The target was 8-oxo-dGTP diphosphatase from Gammaproteobacteria, an enzyme that breaks down an oxidized nucleotide before it can enter DNA. Its binding site combined a largely nonpolar strand surface with loops and helices bearing polar and charged side chains.

Target sequence: MSVSIAKTKRIHVAVGVIMNSDNQILLAKRLNHLHQGGKWEFPGGKVEQGESVTQALTRELKEEVDLTITDTSSLMTISHDYPDKQVLLDIHWVTGFTGEAHGIEGQLVKWVSKLDLQDYDFPDANKPIIDKILELES

Starting minibinder, 90 residues: QSDAEIMQLLYEEAQSFRGEALEKIAELEAMADAGQAGTPEFKKKLRWLEDSFKYLMKHLGFAMPDEEAEELEAGIAELRARYEAAIAAQ

Structure prediction before any mutation:
Amino acid sequence: MSVSIAKTKRIHVAVGVIMNSDNQILLAKRLNHLHQGGKWEFPGGKVEQGESVTQALTRELKEEVDLTITDTSSLMTISHDYPDKQVLLDIHWVTGFTGEAHGIEGQLVKWVSKLDLQDYDFPDANKPIIDKILELES
Amino acid sequence: QSDAEIMQLLYEEAQSFRGEALEKIAELEAMADAGQAGTPEFKKKLRWLEDSFKYLMKHLGFAMPDEEAEELEAGIAELRARYEAAIAAQ
């Protein structure tokens, strides 16, 4: 049951797990000079008012890795209520796209086999996403 | 891993950044108080702080309490203003 609290915000974040026709996943490396730089990440960002998840991923992935998204499907969700906001992380497969991936801000991007994902240094919070990808390995 | 455990990890990463940011803000405040706000060293450190905050807020800001993010933003903006004032006085 939802209680109306004037200051409670709902934040919807989309995360893209991009897979090409060779069953490789696109990873992006946080720029080395930033806070805890050098770890690998999945691209994504906030779903803005009036956007679908696919629209948000299209905008964010164009801005981050220069891809135009055409097809996504749900992989998993993670939700939590912080004291001042309700957060939904909405992780999607991205299997329909065009363009050649490169880091728009100069970050390194790499296509990696699903089987090699565990060789990459991810933030601990991303490990459940990795586990989900590997559990769905066909 | 439960959703709560995953979100706690993201919160902790946000708090790690906050700790580093507050230390850098304090360092830059001390430099500015010592008349060093117009130096290349100050500019470089301020740029790190601004770039790191922008990146983190885009990708992890959801995990930082809004009051804390606002406090960091205000501190960074004040340091930028001190830099600009120091440059204008040269």

Each trial applied edits to the incumbent, the best design so far. All structures and binding effects were computed, and only experiments could confirm them.

Trial 1 combined W48L and G61Q, and predicted binding stayed about the same. In the binder's second helix, W48 had touched target H35 and hydrogen-bonded to the backbone of H33, whereas leucine simply rested against H33. Q61 preserved a backbone hydrogen bond with target K85. The starting design remained the incumbent.

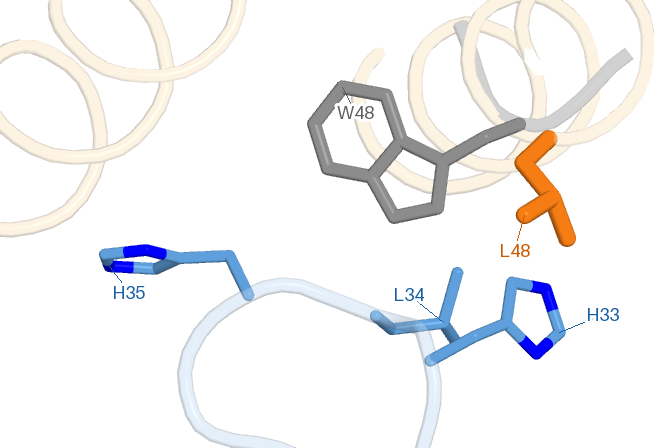
W48L beside target H33, L34 and H35, with the old side chain gray, the new one orange and target residues blue. Each close-up shows one of several predicted models, with close polar atoms joined by dashes; only those that persist from model to model count as bonds in the text.

With L9A and M64Q in trial 2, computed binding went down sharply. Shortening first-helix L9 kept its contact with target A125 but lost D124, while loop residue Q64 retained a backbone hydrogen bond with target K85. Binder M7 and A63 also lost interactions with target Y82, so the damage could have arisen in either region.

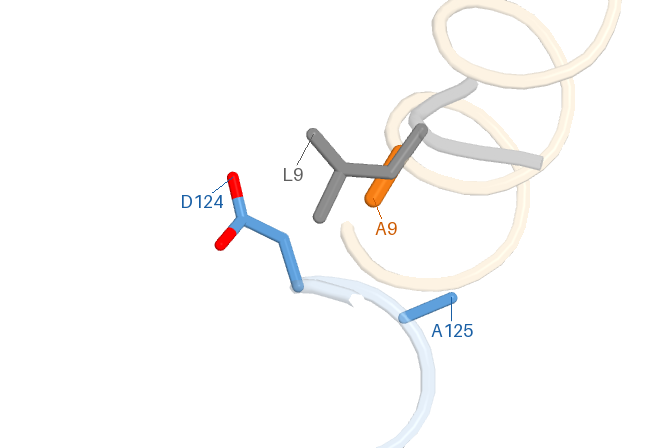
L9A with target D124 and A125.

Trial 3 paired F62W with M64Q and was predicted to impair binding. At the end of the second helix, F62 had nestled against target V13, V87 and L89. Tryptophan exchanged L89 for I11, and nearby binder contacts with target Y82 and K85 disappeared. The larger ring may have fitted poorly, although M64Q had now appeared in both weakened variants.

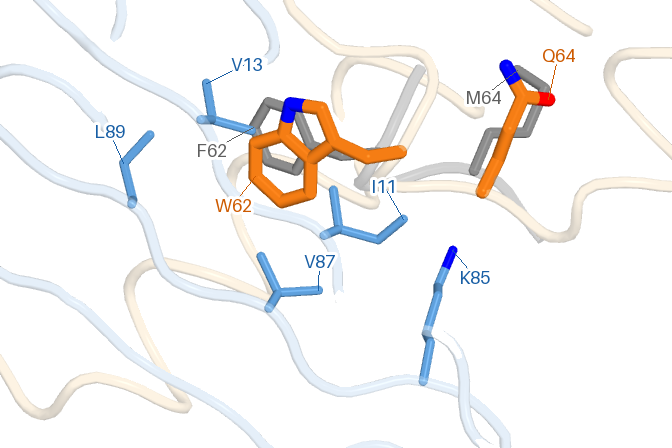
F62W and M64Q among target I11, V13, K85, V87 and L89.

D51Q and Y55F, in trial 4, left computed binding essentially level. Binder position 51 only grazed the target with either side chain. Removing the hydroxyl from second-helix Y55 cost a hydrogen bond to target E41, but the ring still lay against R30 and L34, suggesting that this bond was dispensable.

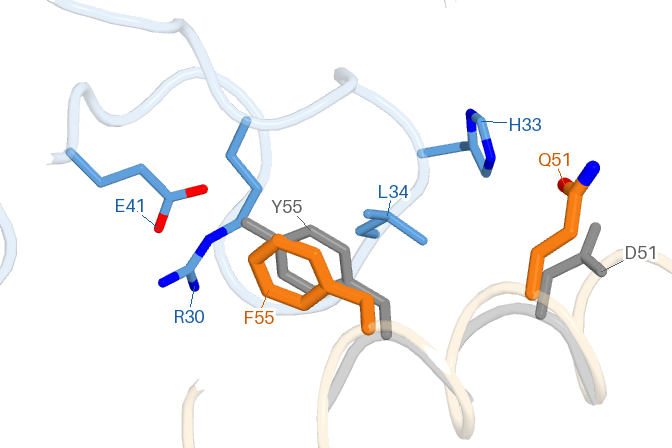
Y55F and D51Q near target R30, H33, L34 and E41.

Trial 5 introduced W48K and Y55E, with little change in predicted binding. K48 touched target H33 without tryptophan's hydrogen bond. E55 kept target L34, lost R30 and brought negative charge near target E41 and E105. New contacts from binder E13 to target H35 and Q36 may have offset the expected repulsion.

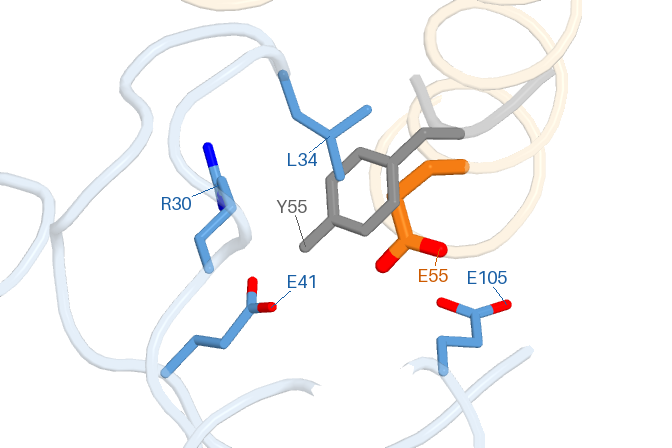
Y55E with target R30, L34, E41 and E105.

Predicted binding was weaker after D3N and A63D in trial 6. N3 maintained the hydrogen bond to the backbone of target S79. D63 traded alanine's contact with target Y82 for a salt bridge to K85, while binder G61 and M64 lost their backbone bonds with that lysine. The new charge pair may not have repaid what it displaced.

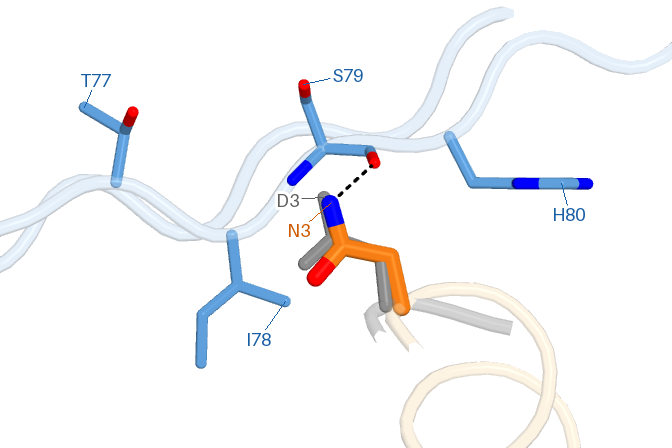
D3N alongside target T77, I78, S79 and H80.

In trial 7, A4V and D66I made no clear difference to computed binding. Binder position 4 stayed at the fringe, near target H80. In the third helix, isoleucine gave up aspartate's salt bridges to target K9 and K85 but leaned on K9 and D84. Relief from repulsion with target D84 perhaps balanced the loss.

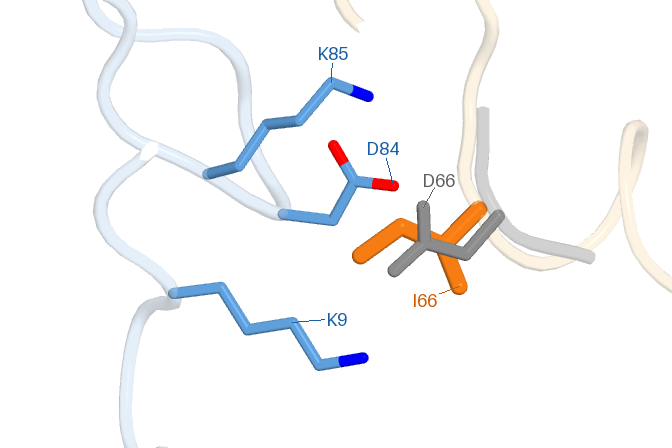
D66I with target K9, D84 and K85.

Trial 8 tested D3S and E13Y, and computed binding fell. In the first helix, serine largely withdrew from target I78 and S79. Tyrosine reached target H35 and P123 but could not reproduce glutamate's salt bridge to R30, and binder E20 and W48 lost hydrogen bonds to target H35 and H33, respectively. Either edit could have contributed.

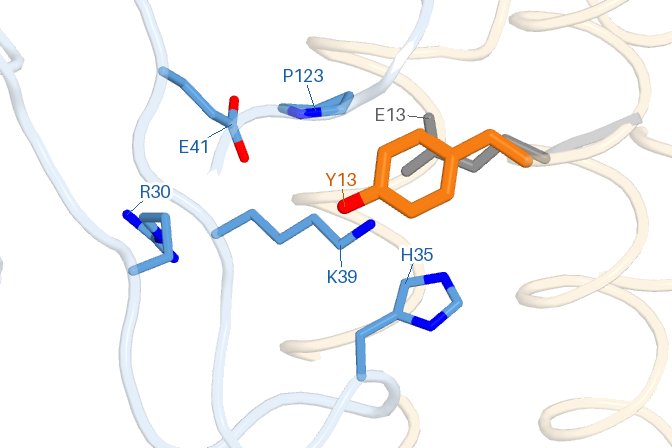
E13Y amid target R30, H35, K39, E41 and P123.

Trial 9 brought L10F and Y55H, and predicted binding was stronger. In the first helix, L10 had touched target A125, whereas phenylalanine also reached L89, plausibly filling nonpolar space between helix and strand. H55 kept tyrosine's contacts and added a hydrogen bond to target R30. Both edits were carried into the new incumbent.

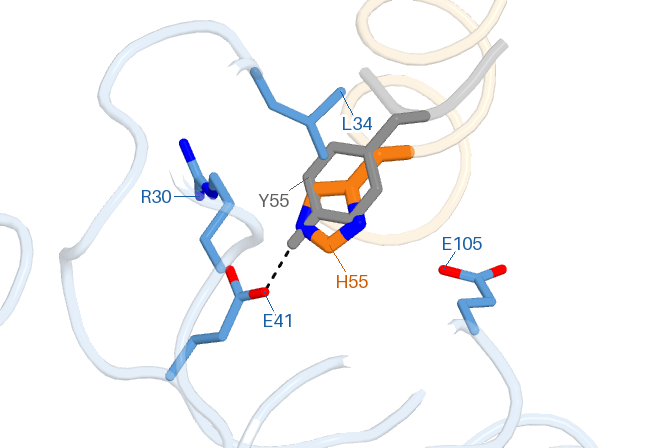
Y55H with target R30, L34, E41 and E105.

L56S and H59K, in trial 10, were predicted to improve binding. Second-helix position 56 had little target contact before or after. H59 had rested on target P43, while the longer, positive lysine hydrogen-bonded to the backbone of F42 and formed a salt bridge with E64. That seemed the likelier source of the gain, though it was not isolated. The incumbent took both edits.

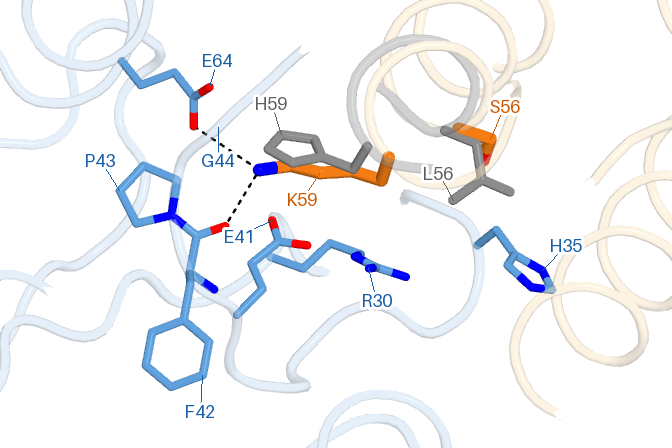
H59K and L56S with target R30, H35, E41, F42, P43, G44 and E64.

For D3E and E13I in trial 11, computed binding went down. E3 stayed against target I78 but lost the backbone hydrogen bond with S79. Isoleucine at 13 surrendered the salt bridge to target R30 and only skimmed its surroundings. This echoed trial 8, again without separating the two positions.

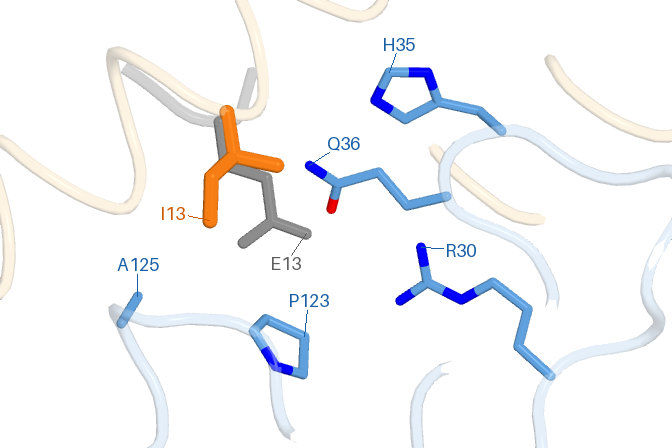
E13I near target R30, H35, Q36, P123 and A125.

Trial 12 joined I6W with M7V, and predicted binding held roughly steady. Tryptophan extended beyond isoleucine's partners, target I78 and P128, to M76, L89, I91 and I129, and hydrogen-bonded to the backbone of A125. The shorter V7 lost target V87, L89 and the backbone bond with Y82. Gains and losses along the first helix may have cancelled, and neither edit was kept.

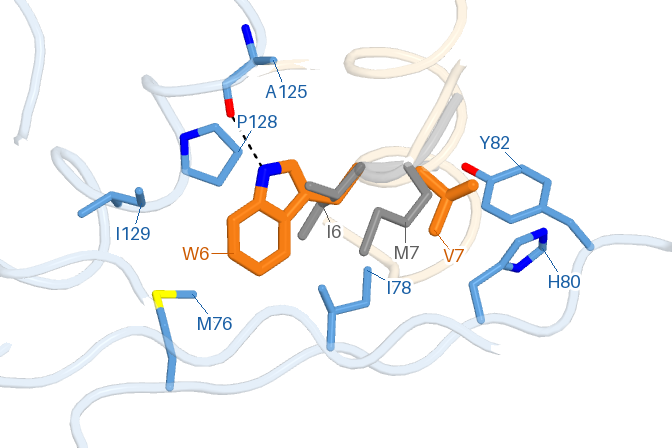
I6W and M7V against target M76, I78, H80, Y82, A125, P128 and I129.

After W48E and H55Y in trial 13, computed binding was much as before. E48 still touched target H33, though without a hydrogen bond, and tyrosine matched histidine's contacts with target R30, L34 and E41. Both binder positions again appeared tolerant, and the incumbent stood.

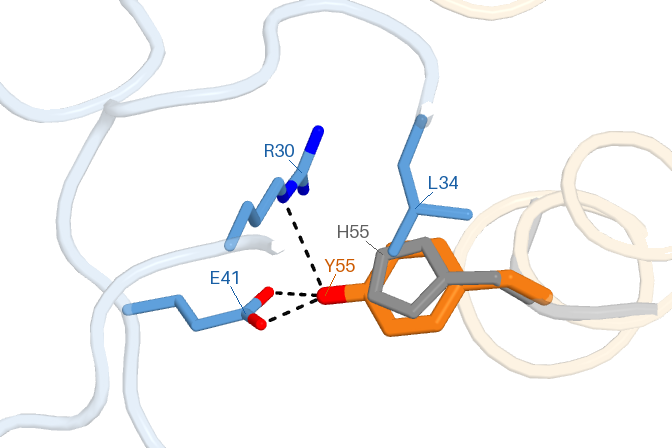
H55Y beside target R30, L34 and E41.

Trial 14 combined I6W and H55Y, giving weaker predicted binding. W6 again spread across the nonpolar surface, and Y55 added a hydrogen bond to target R30. However, binder M7 lost target L89, and binder D3 and G61 lost backbone bonds with target S79 and K85. Tryptophan may have crowded the methionine that trial 12 had shortened, a reason to inspect an edit's neighbors too.

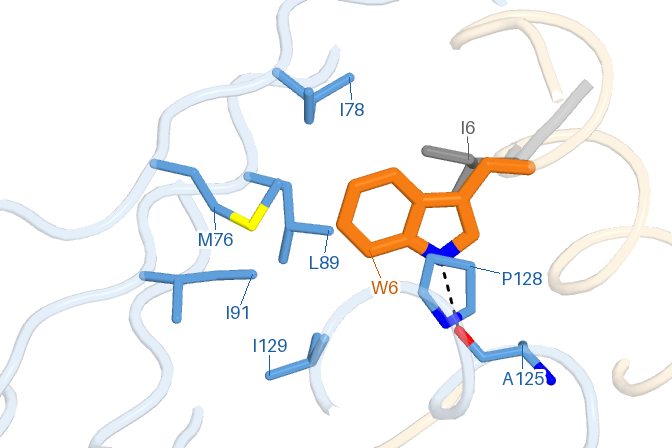
I6W among target M76, I78, L89, I91, A125, P128 and I129.

F10L and H55Y, in trial 15, were predicted to impair binding. Leucine no longer reached target L89, while tyrosine preserved the contacts of H55. Since H55Y had been tolerated in trial 13, the comparison pointed toward the ring at binder position 10, without proving its role.

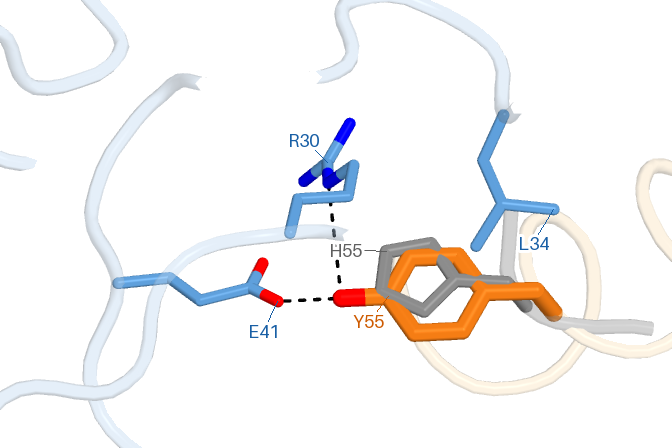
H55Y with target R30, L34 and E41.

In trial 16, A4E and M7F lowered computed binding. E4 gained a hydrogen bond to target H80. F7 remained against target H80 and Y82 but lost I78, V87 and L89. A rigid ring probably followed this strand surface less well than flexible methionine.

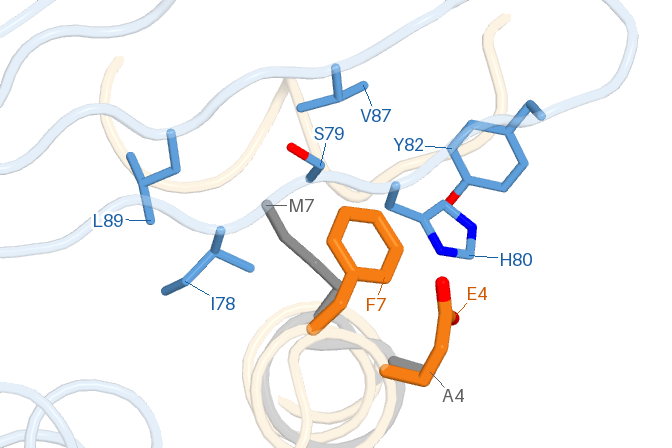
M7F and A4E with target I78, S79, H80, Y82, V87 and L89.

Trial 17 paired D3K with R47F, and computed binding went up. K3 stayed against target I78, with its hydrogen bond going to the backbone of T77 in place of S79. Lysine's amino group suits a backbone carbonyl, but the contacts did not clearly explain the gain. Second-helix position 47 had no lasting target contact in either form. Both edits entered the incumbent.

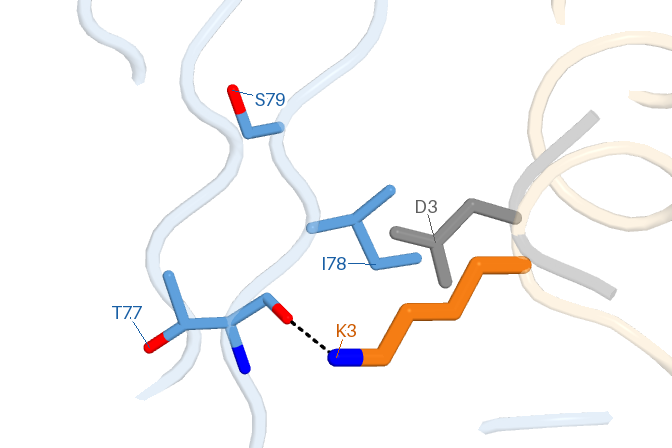
D3K alongside target T77, I78 and S79.

With L9V and F10W in trial 18, predicted binding hardly moved. V9 touched target D124 as well as A125, and W10 spanned target L89 and A125 just as phenylalanine had. Either aromatic ring seemed able to serve there, and the incumbent was retained.

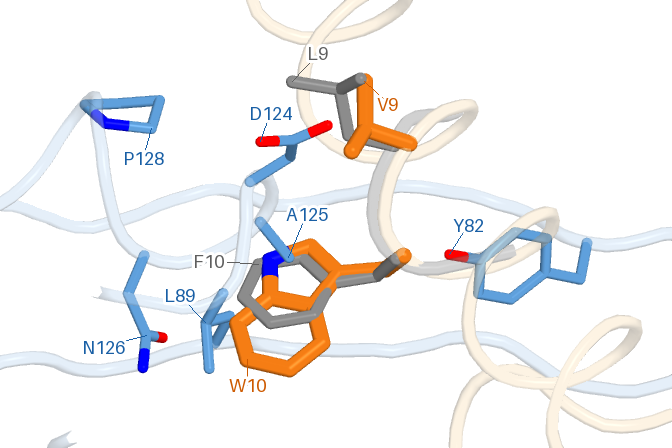
F10W and L9V near target Y82, L89, D124, A125, N126 and P128.

Trial 19 made K3R and S56Q, and predicted binding was weaker. Arginine reproduced lysine's contacts with target T77 and I78. Q56 pressed against target H35, while binder D51 and S52 lost their packing with target H33 and L34. The longer glutamine may have shifted that loop, though an effect of arginine could not be excluded.

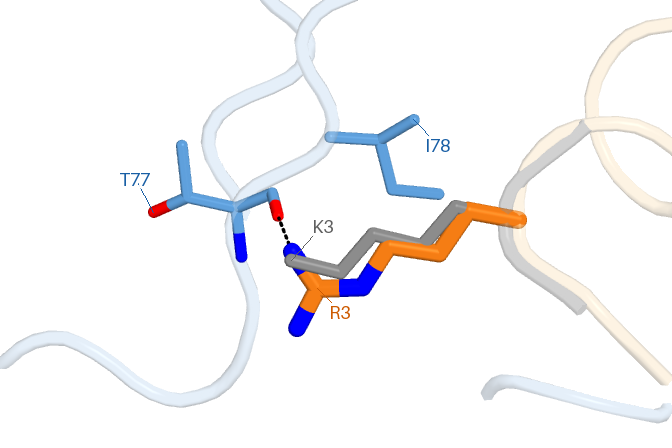
K3R with target T77 and I78.

The best design overall came from trial 17 and carried D3K, L10F, R47F, Y55H, L56S and H59K. Its predicted binding was far stronger than that of the start, and its interface was modelled with confidence.

Final sequence: QSKAEIMQLFYEEAQSFRGEALEKIAELEAMADAGQAGTPEFKKKLFWLEDSFKHSMKKLGFAMPDEEAEELEAGIAELRARYEAAIAAQ

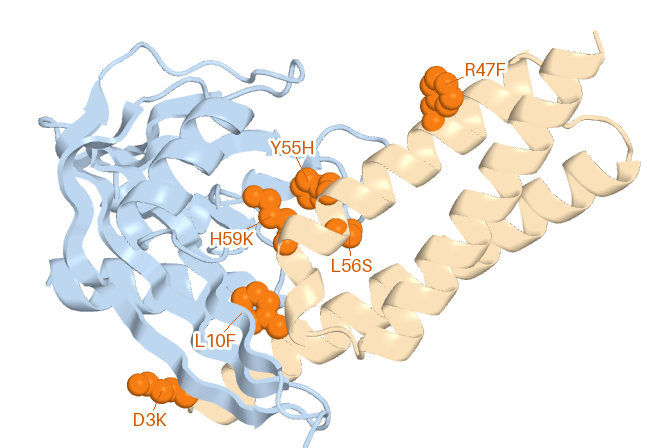
The whole final complex, with the target pale blue, the binder pale orange and side chains that differ from the start as orange spheres.

The predictions favored a nonpolar binder face covering the target's strands and the helix around A125: I6, a flexible M7, leucine or valine at 9, an aromatic ring at 10 and F62. Around it, they favored K3 beside the backbone of target T77, a small S56, and K59 joining binder K58 at the acidic helix bearing target E64. Glutamate at binder position 13 also appeared worth keeping, although in the final model it made a backbone hydrogen bond with target H35 in place of its earlier salt bridge. Binder positions 48 and 55 accepted varied chemistry.

The predictions disfavored variants with alanine at 9, phenylalanine at 7, tyrosine or isoleucine at 13, glutamine at 56 or 64, tryptophan at 62, aspartate at 63, or W6 beside M7. Because edits came in pairs, these individual preferences remained inferences. Overall, the models favored side chains that reached a suitable target partner while leaving most neighboring contacts intact.